User: The target is a DUF3168 domain-containing protein from Acinetobacter, possibly a single domain of it: MAISPIYKTLQQDPILLTLLGDRIFPNKAPLGTNTPYLVWQGLGSDPANNLDCSSKSENSSVQFVVWHKDIRKAEEIRLAASKVLEAAGFYYLGEHPDNEDEEAKLHGRGWDMNWWSQR

The starting design is a 66-residue minibinder: SEEARQERDVRDAIRTARALVDDDPELARRLRRAIYEHMKRKYPDNPRLIRRLREMLEREAEREAA

Structure prediction before any mutation:
Amino acid sequence: MAISPIYKTLQQDPILLTLLGDRIFPNKAPLGTNTPYLVWQGLGSDPANNLDCSSKSENSSVQFVVWHKDIRKAEEIRLAASKVLEAAGFYYLGEHPDNEDEEAKLHGRGWDMNWWSQR
Amino acid sequence: SEEARQERDVRDAIRTARALVDDDPELARRLRRAIYEHMKRKYPDNPRLIRRLREMLEREAEREAA
């Protein structure tokens, strides 16, 4: 449903493809996944309130998190990914507080975006 | 102008890659190749930009070797 546009869109960028490879996961990454990796999660969708009655569109909110051992690099990947997604029609909603995984010694940089789809 | 936008796109890619490679020469080489091939496909009508991009990437490689 939403997985194809995110995965496909991010892999079209040469920098993100080189850094992330296929490490773009829905919900949760497998244990032991090498950094950097990106996780995305759908937060729900709403029918478009301002569209005309003759069309059906869905407004979907999605959370993203980039995990890296270096917080500065996680931030650079977050910025690059958000720009690539914006160019593909996603809308930036806002940044989340910093995430940390103390046992794995990883930093997570998270943000939300929104996009429109047809049903 | 469209040519100015294309030049900014190339410069932004190089800046982003430089921020991300750390001291990993294999990653740096992979990123340089990936950027070159991508921009060559993206801007087939601007061979002067692609020539400049190749020159910029060669300078990046020389800087890394030092």

How does it sit on the target?

Model: Every structure and outcome here comes from computational prediction, not measurement. The binder lays its first two helices against a largely helical patch. On helix 1, T16 touches target I15, A19 touches target E76, and R15 forms a salt bridge with E76. Binder L20 nestles among target L19, K73, E76 and I77, while D22, in the following loop, pairs with K73.

On helix 2, L27 meets target L19, and R30 rests on target T18, hydrogen bonding to its backbone. Binder L31 covers target I15 and T18, I35 also meets I15, and A34 and H38 lie against target P14.

User: What does D9E do, in helix 1?

Model: It ranks higher than the start and becomes the incumbent, the design to build on. Neither side chain keeps a lasting contact with the target. Glutamate generally suits helices better than aspartate, so the gain may come from within the binder.

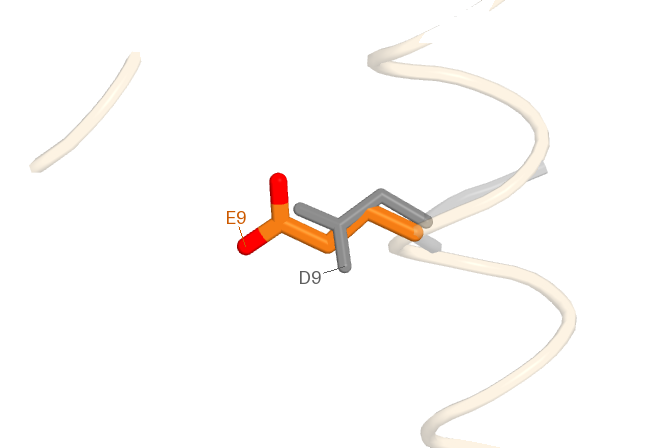
The binder's D9E change, with no target residue near enough to draw; close-ups show old side chains in gray, new ones in orange and target residues in blue. Throughout, dashed lines are the polar contacts of just the one model drawn; some don't hold up in repeat predictions, and the text doesn't count them.

User: And L27W+H38L, both in helix 2?

Model: That design scores far below the incumbent. No reliable pose emerges, leaving nothing to compare with the old contacts to target L19 and P14. Tryptophan may be too bulky, or leucine a poor substitute for polar histidine, but the pair cannot be disentangled.

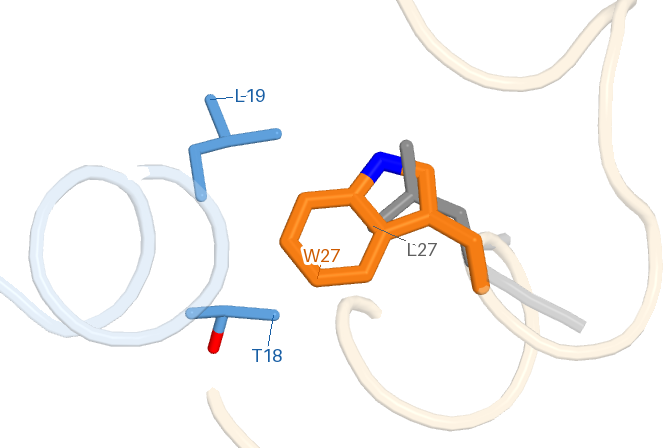
L27W beside target T18 and L19, with the variant overlaid on the earlier pose.

User: How does I35V fare?

Model: It is inferior by the score. Valine still touches target I15, and binder L31 picks up target L19. Being a carbon shorter, valine plausibly fits less snugly against I15.

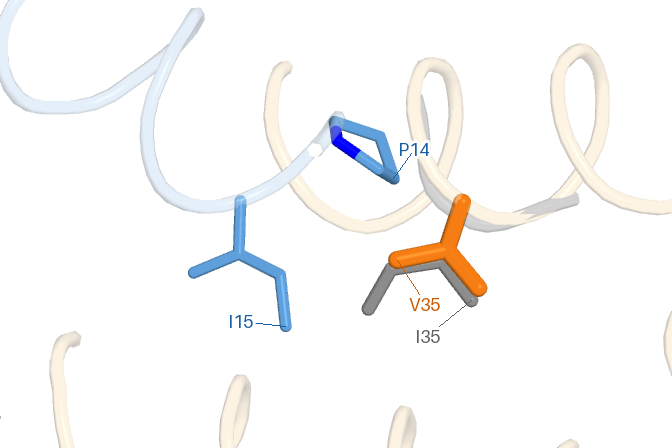
I35V with target P14 and I15.

User: What about L27R?

Model: This is predicted to be very harmful. Leucine gives target L19 a hydrophobic partner, whereas with arginine the binder has no dependable placement. A charged group is probably hard to accommodate against that greasy surface.

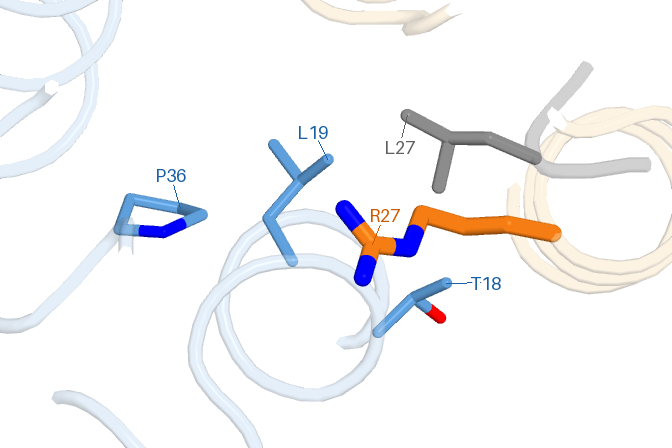
L27R with target T18, L19 and P36.

User: What comes of A13S+E26D?

Model: The pair is predicted to be harmless, with no real gain, so the incumbent stays. Binder residue 13 only grazes target I15 as either alanine or serine, and neither acid at 26 engages the target. The salt bridge from binder D22 to target K73 shows up here without lifting the ranking.

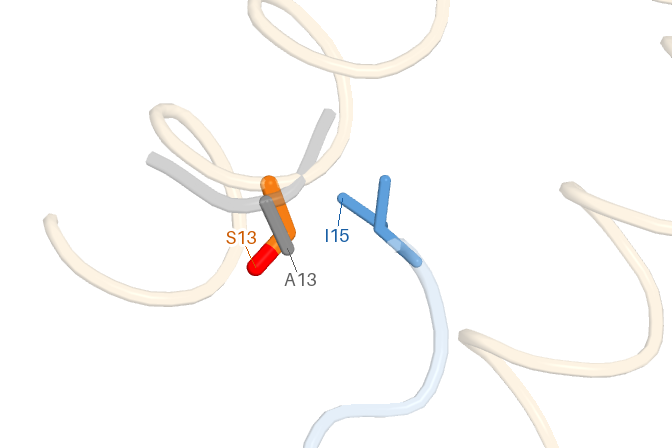
A13S near target I15.

User: And L27M+L31Y?

Model: The design ranks far lower. These leucines cover target L19, I15 and T18, and replacing both leaves the pose uncertain. A large tyrosine ring may crowd that close packing, though methionine could share the blame.

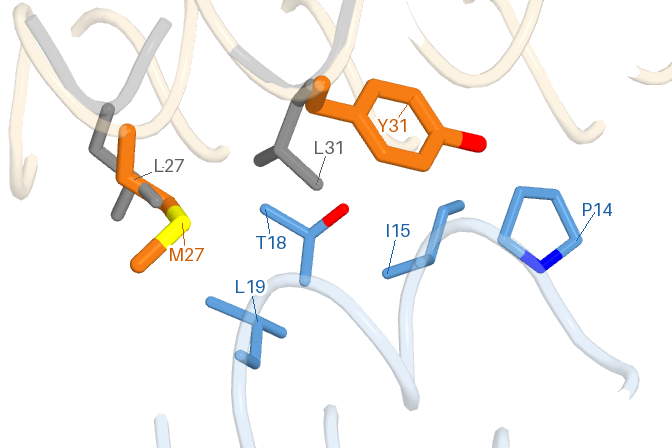
L31Y and L27M overlaid on the earlier pose, with target P14, I15, T18 and L19.

User: How about A17G+L27M?

Model: It is expected to be a weaker binder than the incumbent. Methionine keeps the contact with target L19, and glycine, like alanine, skims target I15. Binder D22 and D23 gain salt bridges to target K73, but R30 stops resting on target T18. Glycine may loosen helix 1, or methionine may fit less well. Still, M27 can coexist with a defined pose, which casts suspicion on Y31 in the previous design.

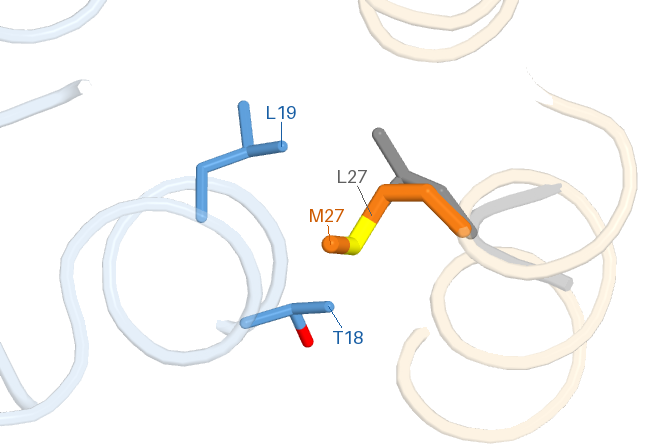
L27M with target T18 and L19.

User: What does R8A+T16L do, in helix 1?

Model: It is superior by the score, and both changes carry forward. Position 8 has no sustained target contact either way. Binder residue 16 trades threonine's contact with target I15 for leucine's with L19 and E76. Leucine favors helices and can cover both target L19 and the carbon stem of E76, making it the likelier contributor, though it is not tested alone.

The neighbors adjust too. Binder L31 gains target L19 as L27 loses it, L20 leaves target E76, and R30 eases off target T18.

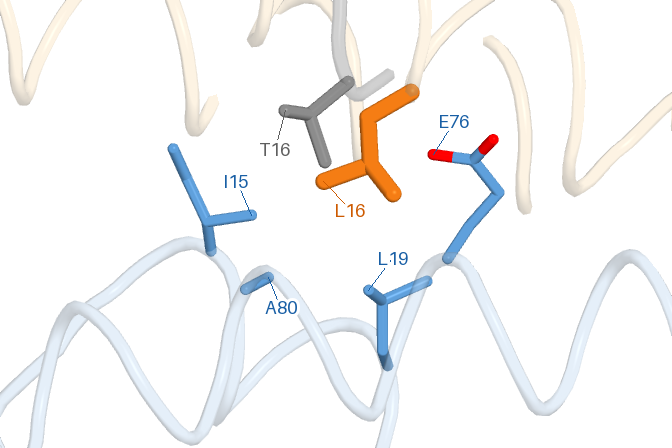
T16L with target I15, L19, E76 and A80.

User: And Q6R, near the start of helix 1?

Model: It scores far below the incumbent. Glutamine has no regular contact with the target, yet with arginine no convincing pose forms. The contacts do not explain this.

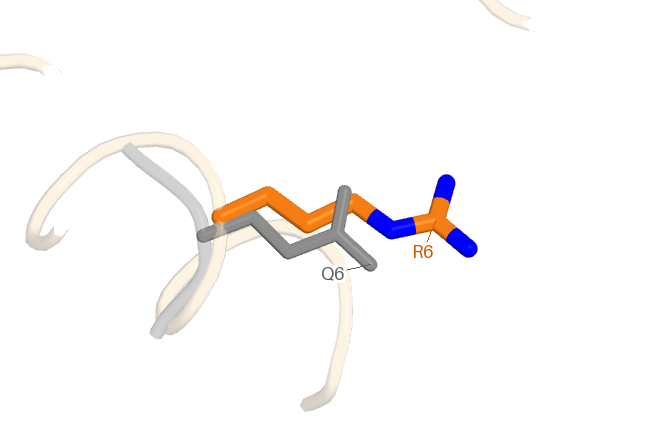
Q6R, with no target residue close enough to draw.

User: How does L27Y compare?

Model: It ranks lower. The incumbent's leucine now only brushes target T18, while tyrosine lies against target L19 and hydrogen bonds to its backbone. Added contacts thus need not mean a better design. Every replacement so far at 27 is larger or longer than leucine, so limited room is a possible explanation.

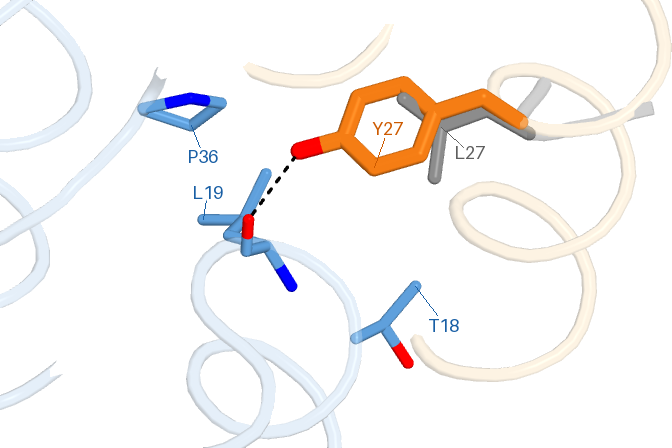
L27Y with target T18, L19 and P36.

User: What about R41E, in helix 2?

Model: It scores about level with the incumbent and is not kept. Arginine just reaches target P14, and glutamate makes no persistent contact. Tolerating a charge reversal suggests this position contributes little.

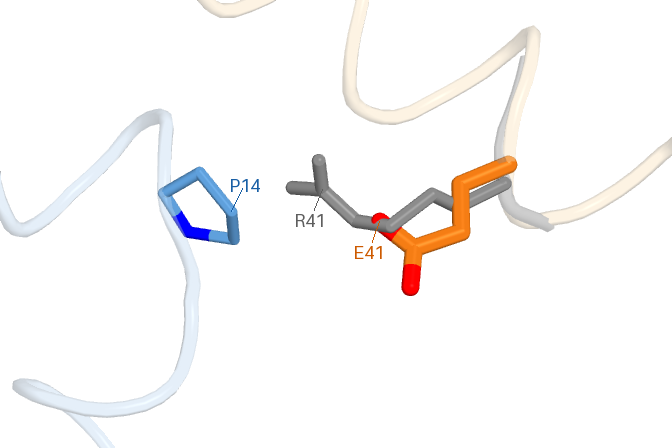
R41E near target P14.

User: And H38K?

Model: This is predicted to be helpful and gives a new incumbent. Histidine by now touches target P14 and I15. Lysine keeps both and extends to D13, in a target loop, where it packs and forms a salt bridge. Its carbon chain apparently serves the hydrophobic surface while its positive tip meets the acid.

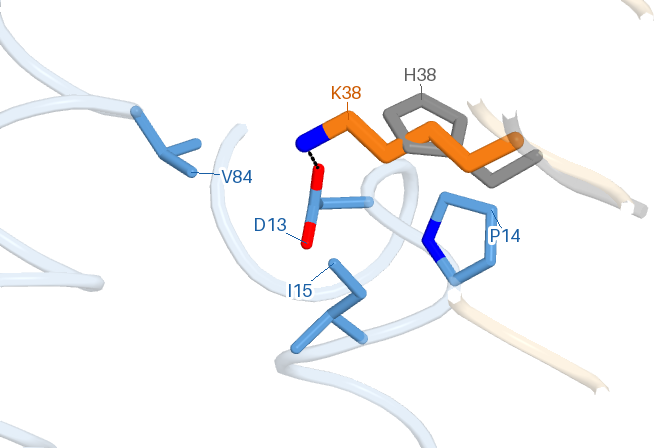
H38K with target D13, P14, I15 and V84.

User: What happens with R30L+L31I?

Model: The design is inferior by the score. Binder residue 30 stays at the fringe of target T18, while isoleucine at 31 keeps target L19 and adds T18. The contacts show no obvious cost. Isoleucine's branching near the backbone may suit the helix less, or an exposed leucine may serve worse than arginine.

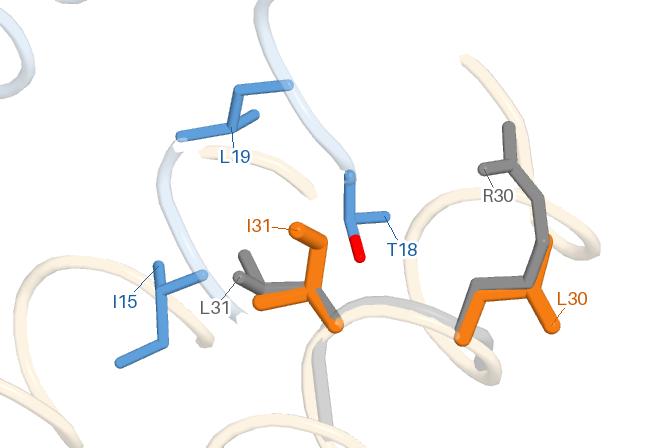
L31I and R30L with target I15, T18 and L19.

User: How does I35M do?

Model: It is expected to be a much weaker binder. Methionine still meets target I15, and binder L31 gains target T18, so the contacts alone do not account for the drop. With shorter valine and longer, more flexible methionine both losing, isoleucine's particular shape seems to matter.

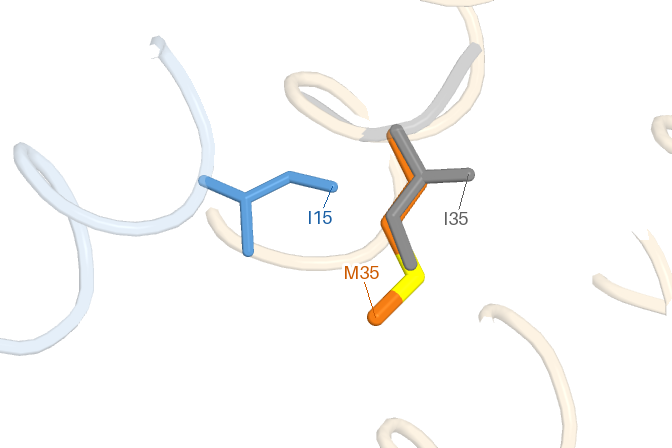
I35M with target I15.

User: And D22E, in the loop?

Model: It scores below the incumbent. Both acids make only glancing contact with target K73 in this comparison. Binder L20 gains target E76, and L31 gains target I15 and T18, to no benefit. Aspartate may support the turn between the helices better.

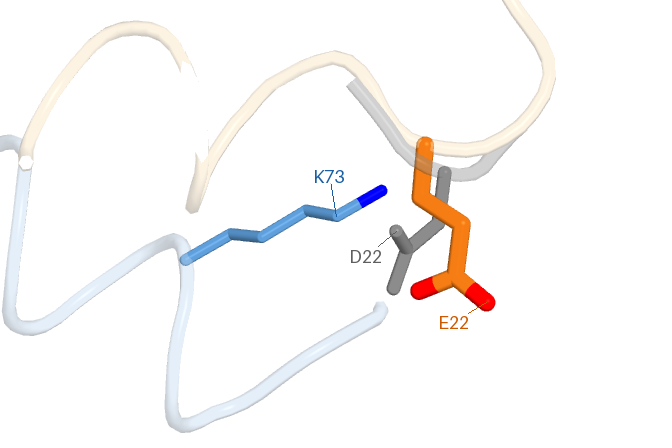
D22E near target K73.

User: What about A28G+M39Y, in helix 2?

Model: It ranks higher, and both changes are kept. Position 28 stays clear of the target. Tyrosine at 39 lightly touches target I15, where methionine has no steady contact, and binder L31 gains target T18. The ring may extend the hydrophobic cover, or glycine may let the helices settle differently; neither change is isolated.

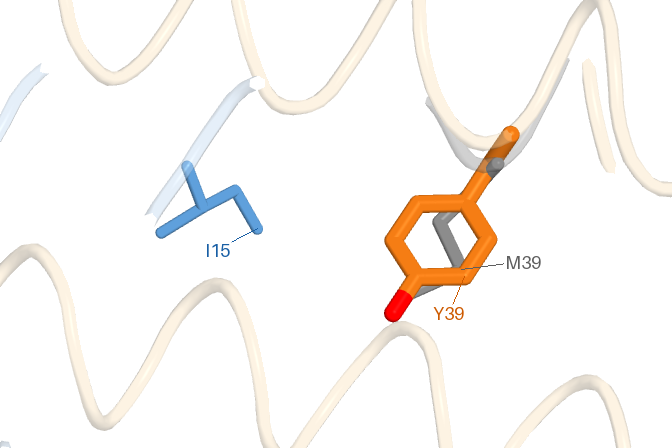
M39Y near target I15.

User: Which design is best overall?

Model: That last one, carrying R8A+D9E+T16L+A28G+H38K+M39Y. It ranks far higher than the start, and its interface is predicted with confidence.

Its sequence is: SEEARQEAEVRDAIRLARALVDDDPELGRRLRRAIYEKYKRKYPDNPRLIRRLREMLEREAEREAA

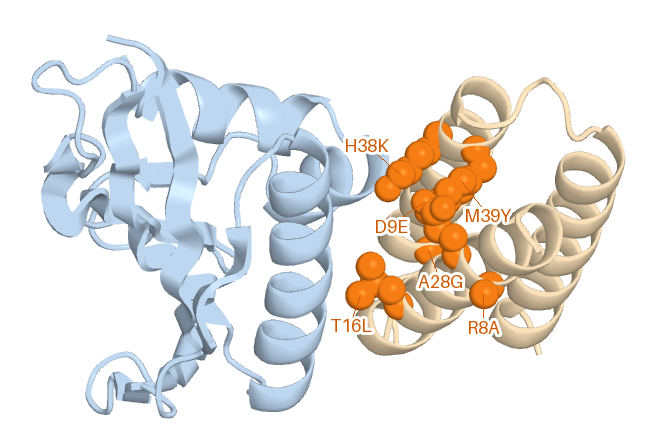
The final complex, with the target pale blue, the binder pale orange and side chains that differ from the start as orange spheres.

User: So what does this target want from a binder?

Model: The predictions favor close hydrophobic packing with charged partners at the edges. Binder L20 covers target L19, K73 and I77, L31 covers target T18 and L19, and I35 fits target I15. Binder L16 and A19 lie against target E76, A34 against target P14 and I15, and R30 against T18. Around them, binder R15 pairs with target E76, D22 with K73, and K38 with D13. Changes made alone best support isoleucine at 35, lysine at 38, aspartate at 22 and leucine at 27; positions 15, 19, 20 and 34 are untested.

The predictions disfavor arginine or tyrosine at 27, valine or methionine at 35, and glutamate at 22, and more tentatively any replacement of L31. Positions off the interface also need care, with glutamate favored at 9 and arginine strongly disfavored at 6.